Reshaping a nanobody against a winged helix-turn-helix protein

The starting design is a nanobody whose three binding loops, CDR1 to CDR3, sit across strands and loops of a DNA-binding winged helix-turn-helix protein from Sphingomonadales. Nothing here is measured; all structures and outcomes are computed predictions.

Target, possibly a single domain: MYYQPMLVRPVVSIAPFSLPIPAGDPGGKTIAFGEFLAIPAARSLTRRGEPIDIGGRAFDLLIALLRRRGTIVTKQEIMRQVWPSTVVDEGNLRFQMAALRKLLGNDRDMIKTVSGRGYVLIDDRRLLG

Starting binder: QVQLVESGGGLAQAGGSLRLSCAASGRTFDLLLMAWFRQPPGKEREFVAAGLWLAGKTYYADSVKGRFTISRDNAKNTVYLQMNSLKPEDTAVYYCAASSTVGSLREEYFQYWGQGTQVTVSS

Predicted structure:
Amino acid sequence: MYYQPMLVRPVVSIAPFSLPIPAGDPGGKTIAFGEFLAIPAARSLTRRGEPIDIGGRAFDLLIALLRRRGTIVTKQEIMRQVWPSTVVDEGNLRFQMAALRKLLGNDRDMIKTVSGRGYVLIDDRRLLG
Amino acid sequence: QVQLVESGGGLAQAGGSLRLSCAASGRTFDLLLMAWFRQPPGKEREFVAAGLWLAGKTYYADSVKGRFTISRDNAKNTVYLQMNSLKPEDTAVYYCAASSTVGSLREEYFQYWGQGTQVTVSS
């Protein structure tokens, strides 16, 4: 005799597959978050259609977070993606993070620091549908 | 790797209160979103409440807004559902759920689930 949730089992009994989205997503699509639109192929960021000047490393940082939005991305994972061929320290990441947050203005709180772990980009407006 | 255990269910009278607890154990550092769902008799499981503590946000289904409160004990990895002004239609099996990803409040986006605790509200 089977009845819904317990007899079928909760849908997910495994940890989420927090599979990293590969750098250079082959979709080439735009990424919408908050009032922003990022276009990875064009390396452009706009807010409500207005261009935002953003440095190359800050843009790479943003894309690393967006491709794994809602998931904690460790400092090491970010550094490998943003500086794949360069040895850098966490000061370099903190500098680019500060620059990125400044560019986001009133939406800077979308990027949360998780002490001892890394960073997560949360667009909680997507939770509501 | 994460275990969720609900408690606090039972029988209540209409207009009464119950407090549900969900104790999380294991690798709880990665949990970003915790929620309560319920399954009324003969119906599909439905969202009740969620907490996104990193952002300081809580979310409620319209049917429980103002009557139910989700909260967390910072010291114990425990999430609560305070249920006030109970109605017979609140009768259901209540499930605690958690996710290490913040994507949606739909049940298929939650990775970890408790076994459920029965709440029965009599007229």

Numbering is sequential along each chain. In the binder's CDR1, D30 forms a salt bridge with target R117, and L32 rests on target I72. In CDR2, L52 and L54 meet target I122 and K112 respectively, K57 pairs with target D124, and Y59 hydrogen-bonds to that aspartate while lying against target L127 and L128. In CDR3, V102 shares a backbone hydrogen bond with target G70 and contacts target I122 and L127, while L105 also touches the latter.

Each mutant is built from, and compared with, the working design, meaning the best so far. Swaps always name binder residues.

1. What would you expect L54V and Y112H to do to binding strength? Prediction: Probably nothing. Valine meets target K112 as leucine does, and binder position 112 has no lasting contact either way. The binder shifts, but the smaller hydrophobic side chain seems adequate. The starting design remains the working design.

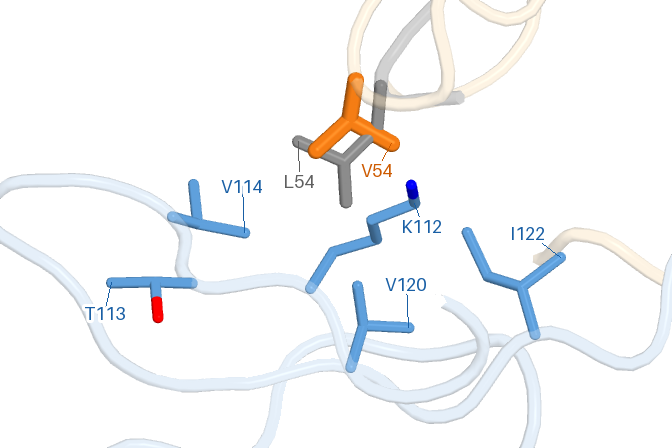
L54V near target K112, V114 and I122, with the old side chain gray, the new one orange and target residues blue. These views use one predicted model apiece and draw its polar contacts as dashes; the description keeps to bonds found in a majority of the models.

2. What happens to binding with S100Q, S104K and Y112W? Prediction: It is roughly unchanged. In a shifted pose, binder K104 hydrogen-bonds to the backbone of target R126 and touches target G129, where serine only grazes target L127. Position 100 still skims target G70 and T71, and binder position 112 stays unengaged. The added contacts bring no evident gain, and no swap is kept.

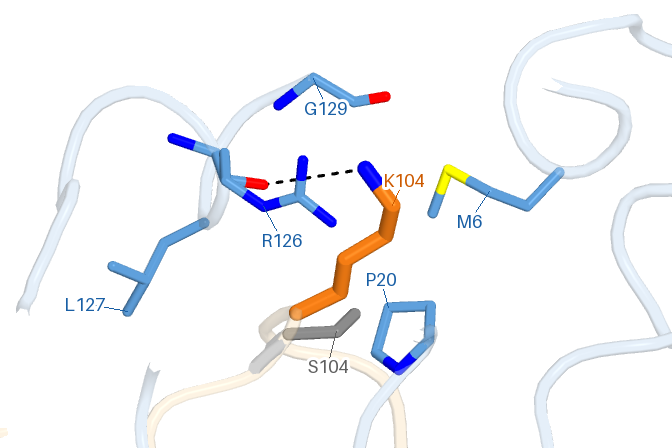
S104K near target R126, L127 and G129, with the old binder overlaid on the new pose.

3. What do S100I and V102G do to affinity? Prediction: They lower it greatly. The mutant cannot be placed reliably, so its contacts are unknown. Glycine removes the side chain that meets target I122 and L127, a plausible cost, though isoleucine beside target G70 and T71 may contribute.

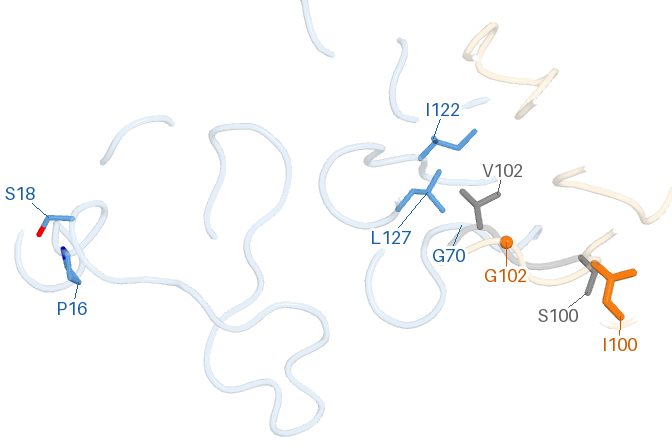
V102G and S100I with target G70, I122 and L127.

4. Is the effect of D30E and V102Q on affinity positive, negative or null? Prediction: Strongly negative. No dependable pose emerges. Glutamine brings a polar amide to the hydrophobic spot by target I122 and L127, while glutamate lengthens the partner of target R117. Either could upset the fit.

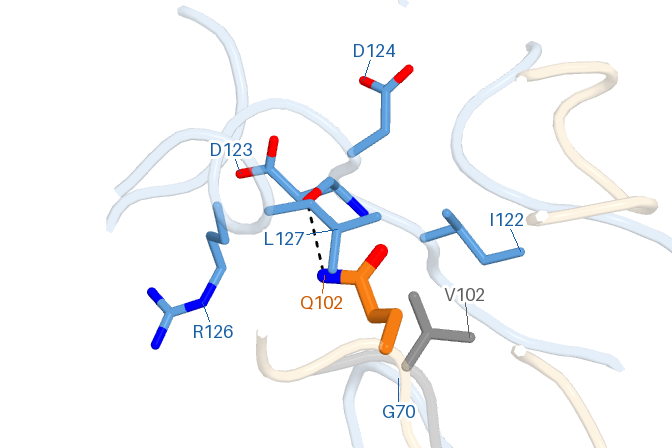
V102Q with target G70, I122 and L127.

5. How would you expect A55D and Q111A to affect binding? Prediction: They probably weaken it. Aspartate turns a faint touch on target K112 into a salt bridge, while position 111 remains unengaged. The binder shifts, gaining contacts with target T71 and L127, but its Y59 loses target L128. The new charge pair may not repay that rearrangement.

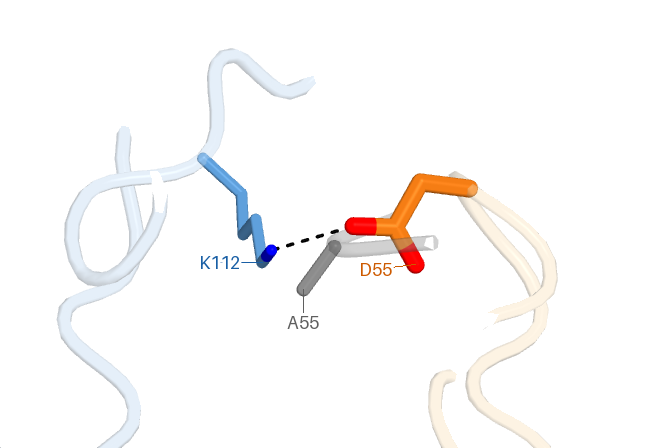
A55D beside target K112, with the old binder overlaid on the new pose.

6. What happens to binding if we choose L32Q and Y112Q? Prediction: It gets much weaker. The mutant's placement is uncertain. Binder Y112 has no stable contact to lose, so the likelier cause is putting a polar group where L32 meets hydrophobic target I72.

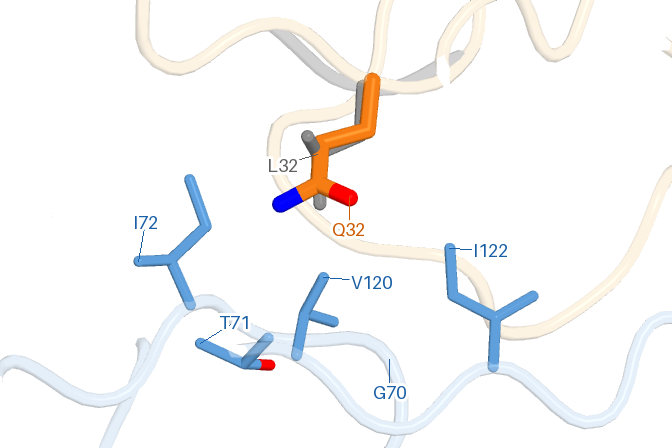
L32Q near target I72 and V120, with the mutant overlaid on the earlier pose.

7. What do D30N, T101R and G103Q do to affinity? Prediction: They raise it. The pose shifts, and arginine lies along target G70 and T71, which threonine hardly reaches. Binder N30 gives up the salt bridge to target R117, and position 103 still only brushes target R126 and L127. Arginine's reach may explain the gain, but its effect is not isolated. All three swaps enter the working design.

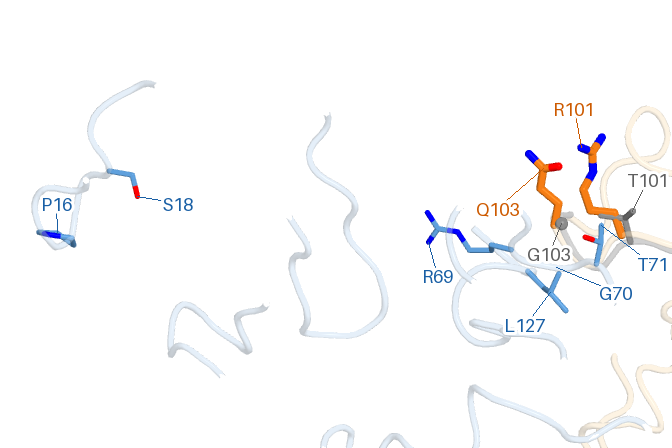
T101R and G103Q with target R69, G70, T71 and L127.

8. Is the effect of F29Y, R101I and L105M on affinity positive, negative or null? Prediction: Negative. Binder Y29 stays against target R117 but loses the backbone hydrogen bond to it. Isoleucine keeps target T71 and trades target G70 for F17. These losses may outweigh methionine's added packing against target L127.

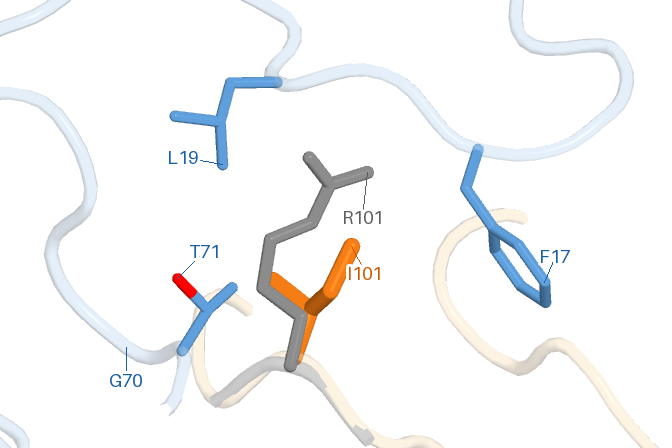
R101I near target F17, G70 and T71, with the old binder overlaid on the new pose.

9. What would you expect A55M and S100E to do to binding strength? Prediction: Probably strengthen it. Alanine scarcely reaches target K112, whereas methionine settles against both that lysine and target I122. Position 100 remains marginal beside target G70 and T71, so added hydrophobic contact is the likelier explanation. Both swaps are carried forward.

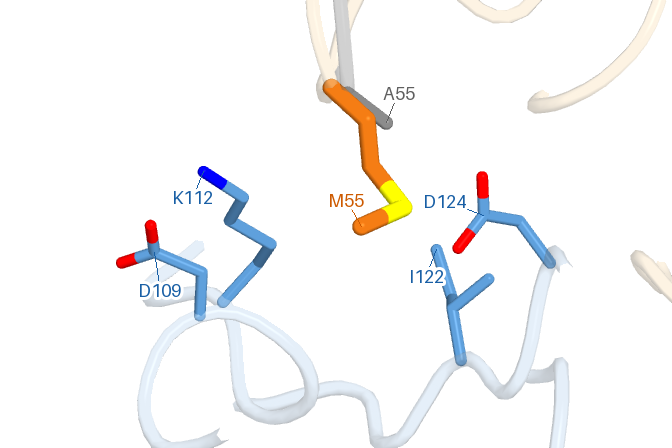
A55M with target D109, K112, I122 and D124.

10. What happens to binding with L52R and L105A? Prediction: It weakens sharply. No convincing pose is found. The original leucines cover target I122 and L127 respectively, so charging one and shortening the other probably deprives this hydrophobic surface of suitable partners.

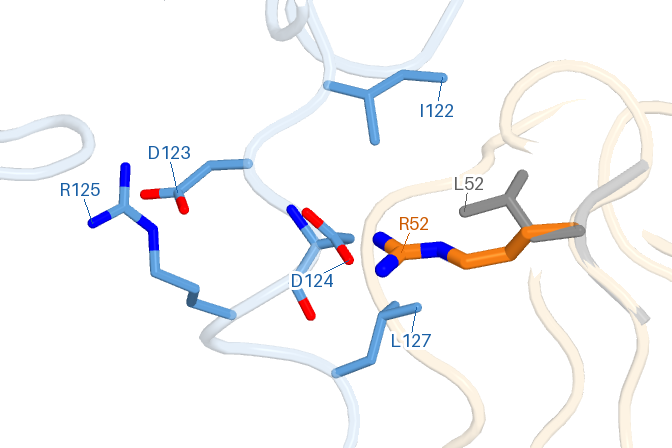
L52R near target I122, D124 and L127, with the mutant overlaid on the earlier pose.

11. What do L32I and L105V do to affinity? Prediction: They raise it. Position 32 moves from target T71 and I72 to target V120. Valine keeps leucine's contact with target L127, bonds to its backbone and also reaches target L128. Binder L33 and F47 join in on these leucines, although binder K57 and V102 lose some packing. The beta-branched side chains seem to seat the binder better, and both join the working design.

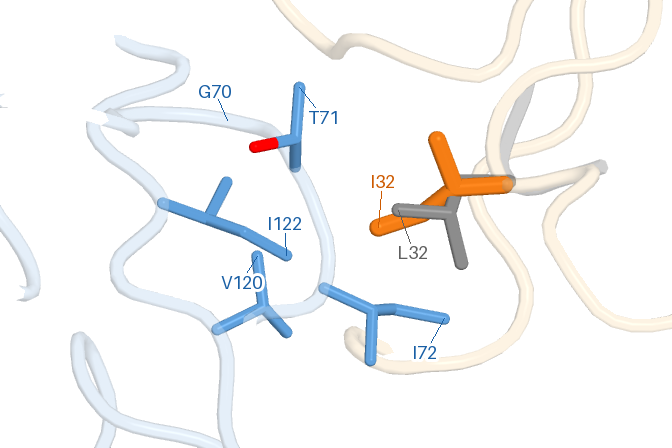
L32I with target T71, I72 and V120.

12. Is the effect of L54F and V105T on affinity positive, negative or null? Prediction: Strongly negative. The binder adopts a different pose. Phenylalanine adds target K112 and V120 to leucine's contact with target V114, but threonine loses valine's hold on target L127 and L128. The bulky ring, the polar hydroxyl or both may be responsible.

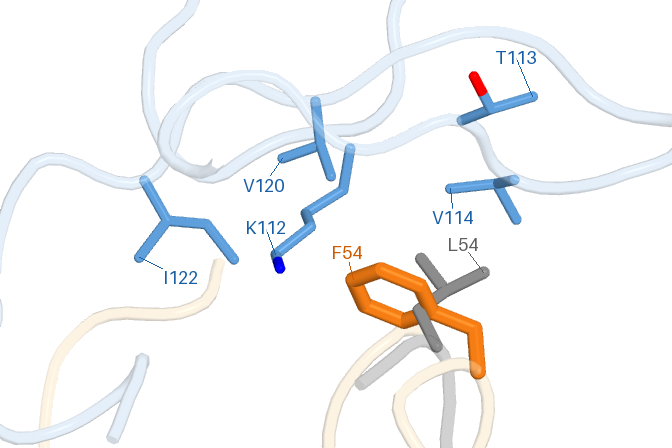
L54F near target K112, V114 and V120, with the old binder overlaid on the new pose.

13. How would you expect Y59F and R101P to affect binding? Prediction: They probably weaken it greatly. There is no trustworthy pose to inspect. Phenylalanine lacks tyrosine's hydroxyl for bonding to target D124. Proline constrains the loop and cannot donate the hydrogen bond that R101 now makes to the backbone of target R69. Both losses could matter.

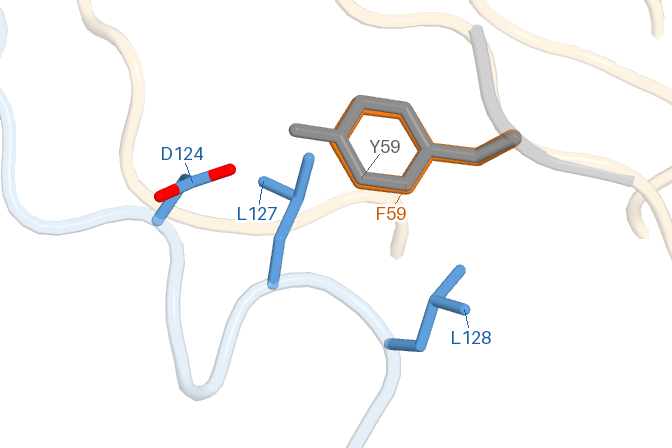
Y59F near target D124, L127 and L128, with the mutant overlaid on the earlier pose.

14. What happens to binding if we choose R101M and S104L? Prediction: It gets much weaker. Methionine preserves contact with target G70 and T71 but loses the bond to target R69. In the shifted pose, leucine meets target L127 more fully than serine does, and packing grows elsewhere. Extra packing apparently cannot offset the lost bond or the shift.

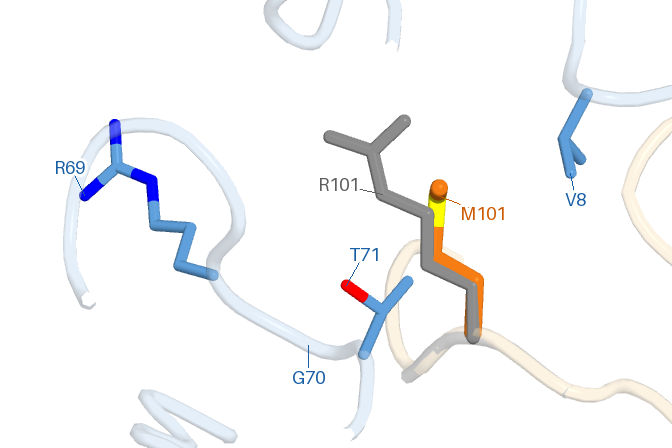
R101M near target R69, G70 and T71, with the old binder overlaid on the new pose.

15. What do K57Q and R101L do to affinity? Prediction: They lower it steeply. The mutant has no reliable placement. The swaps remove two positive charges, one paired with target D124 and one on the side chain bonded to target R69, and their effects cannot be separated.

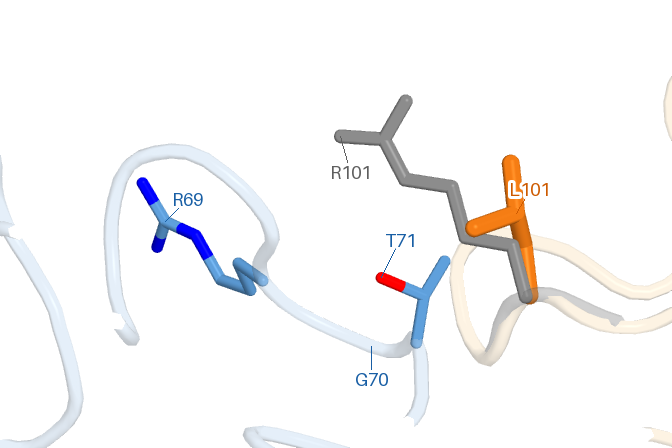
R101L near target R69, G70 and T71, with the mutant overlaid on the earlier pose.

16. Is the effect of F29W and V102G on affinity positive, negative or null? Prediction: Strongly negative. Glycine keeps the backbone bond to target G70 but loses target I122. Binder W29 touches target R117 without the former hydrogen bond, and binder I32 slips from target V120 to I72. As in mutants 3 and 4, valine's side chain appears important, though it never changes alone.

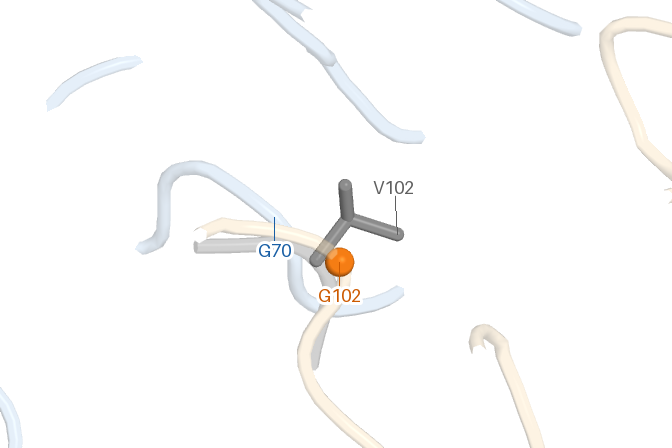
V102G beside target G70, with the old binder overlaid on the new pose.

17. What would you expect N30D and R101Y to do to binding strength? Prediction: Probably weaken it greatly. The pose shifts, and aspartate loses asparagine's current hydrogen bond to target R117 without restoring the original salt bridge. Tyrosine keeps target T71 but loses target R69 and G70. Restoring an old residue need not restore its old contact.

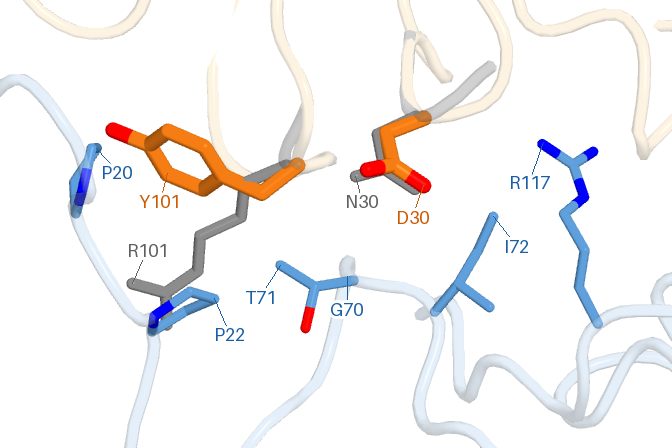
R101Y and N30D near target T71, I72 and R117, with the old binder overlaid on the new pose.

18. What happens to binding with F29E and R101F? Prediction: It gets weaker. Glutamate preserves both the packing and the backbone bond with target R117, whereas binder F101 loses target R69 and G70. The binder shifts, and its I32 leaves target V120. Losing arginine is the likelier cost.

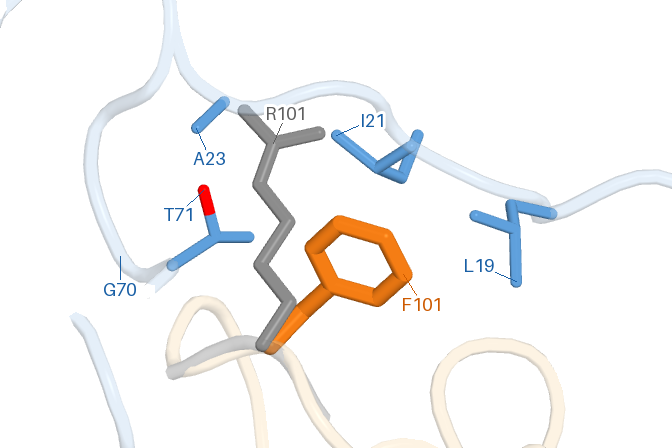
R101F near target G70 and T71, with the old binder overlaid on the new pose.

The best design is mutant 11, predicted to bind far better than the start. It carries D30N, L32I, A55M, S100E, T101R, G103Q and L105V.

Final binder: QVQLVESGGGLAQAGGSLRLSCAASGRTFNLILMAWFRQPPGKEREFVAAGLWLMGKTYYADSVKGRFTISRDNAKNTVYLQMNSLKPEDTAVYYCAASERVQSVREEYFQYWGQGTQVTVSS

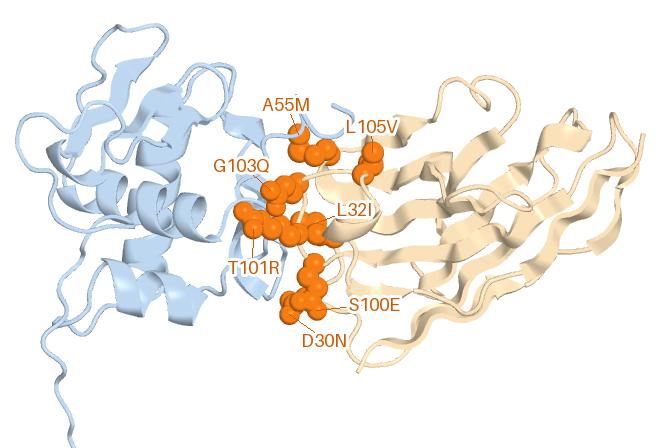
The final complex, with the target pale blue, the binder pale orange and side chains that differ from the start as orange spheres.

The predictions favor hydrophobic cover for target V114, V120, I122, L127 and L128. The binder supplies it through aliphatic I32, L33, L52 and L54, flexible M55, aromatic F47 and Y59, and compact valines at 102 and 105, whose backbones bond to target G70 and L127. Around this patch, they favor specific polar partners: binder N30 and the F29 backbone for target R117, binder K57 and Y59 for target D124, and arginine at 101 to lie along target G70 and T71 while bonding to target R69.

Because the swaps come in groups, rules for single positions remain inferences. With that caution, the predictions disfavor polar or charged replacements at binder positions 32, 52, 102 and 105, glycine at 102, alanine at 105, and hydrophobic or aromatic substitutes for R101. They also disfavor gaining new contacts at the expense of these established ones.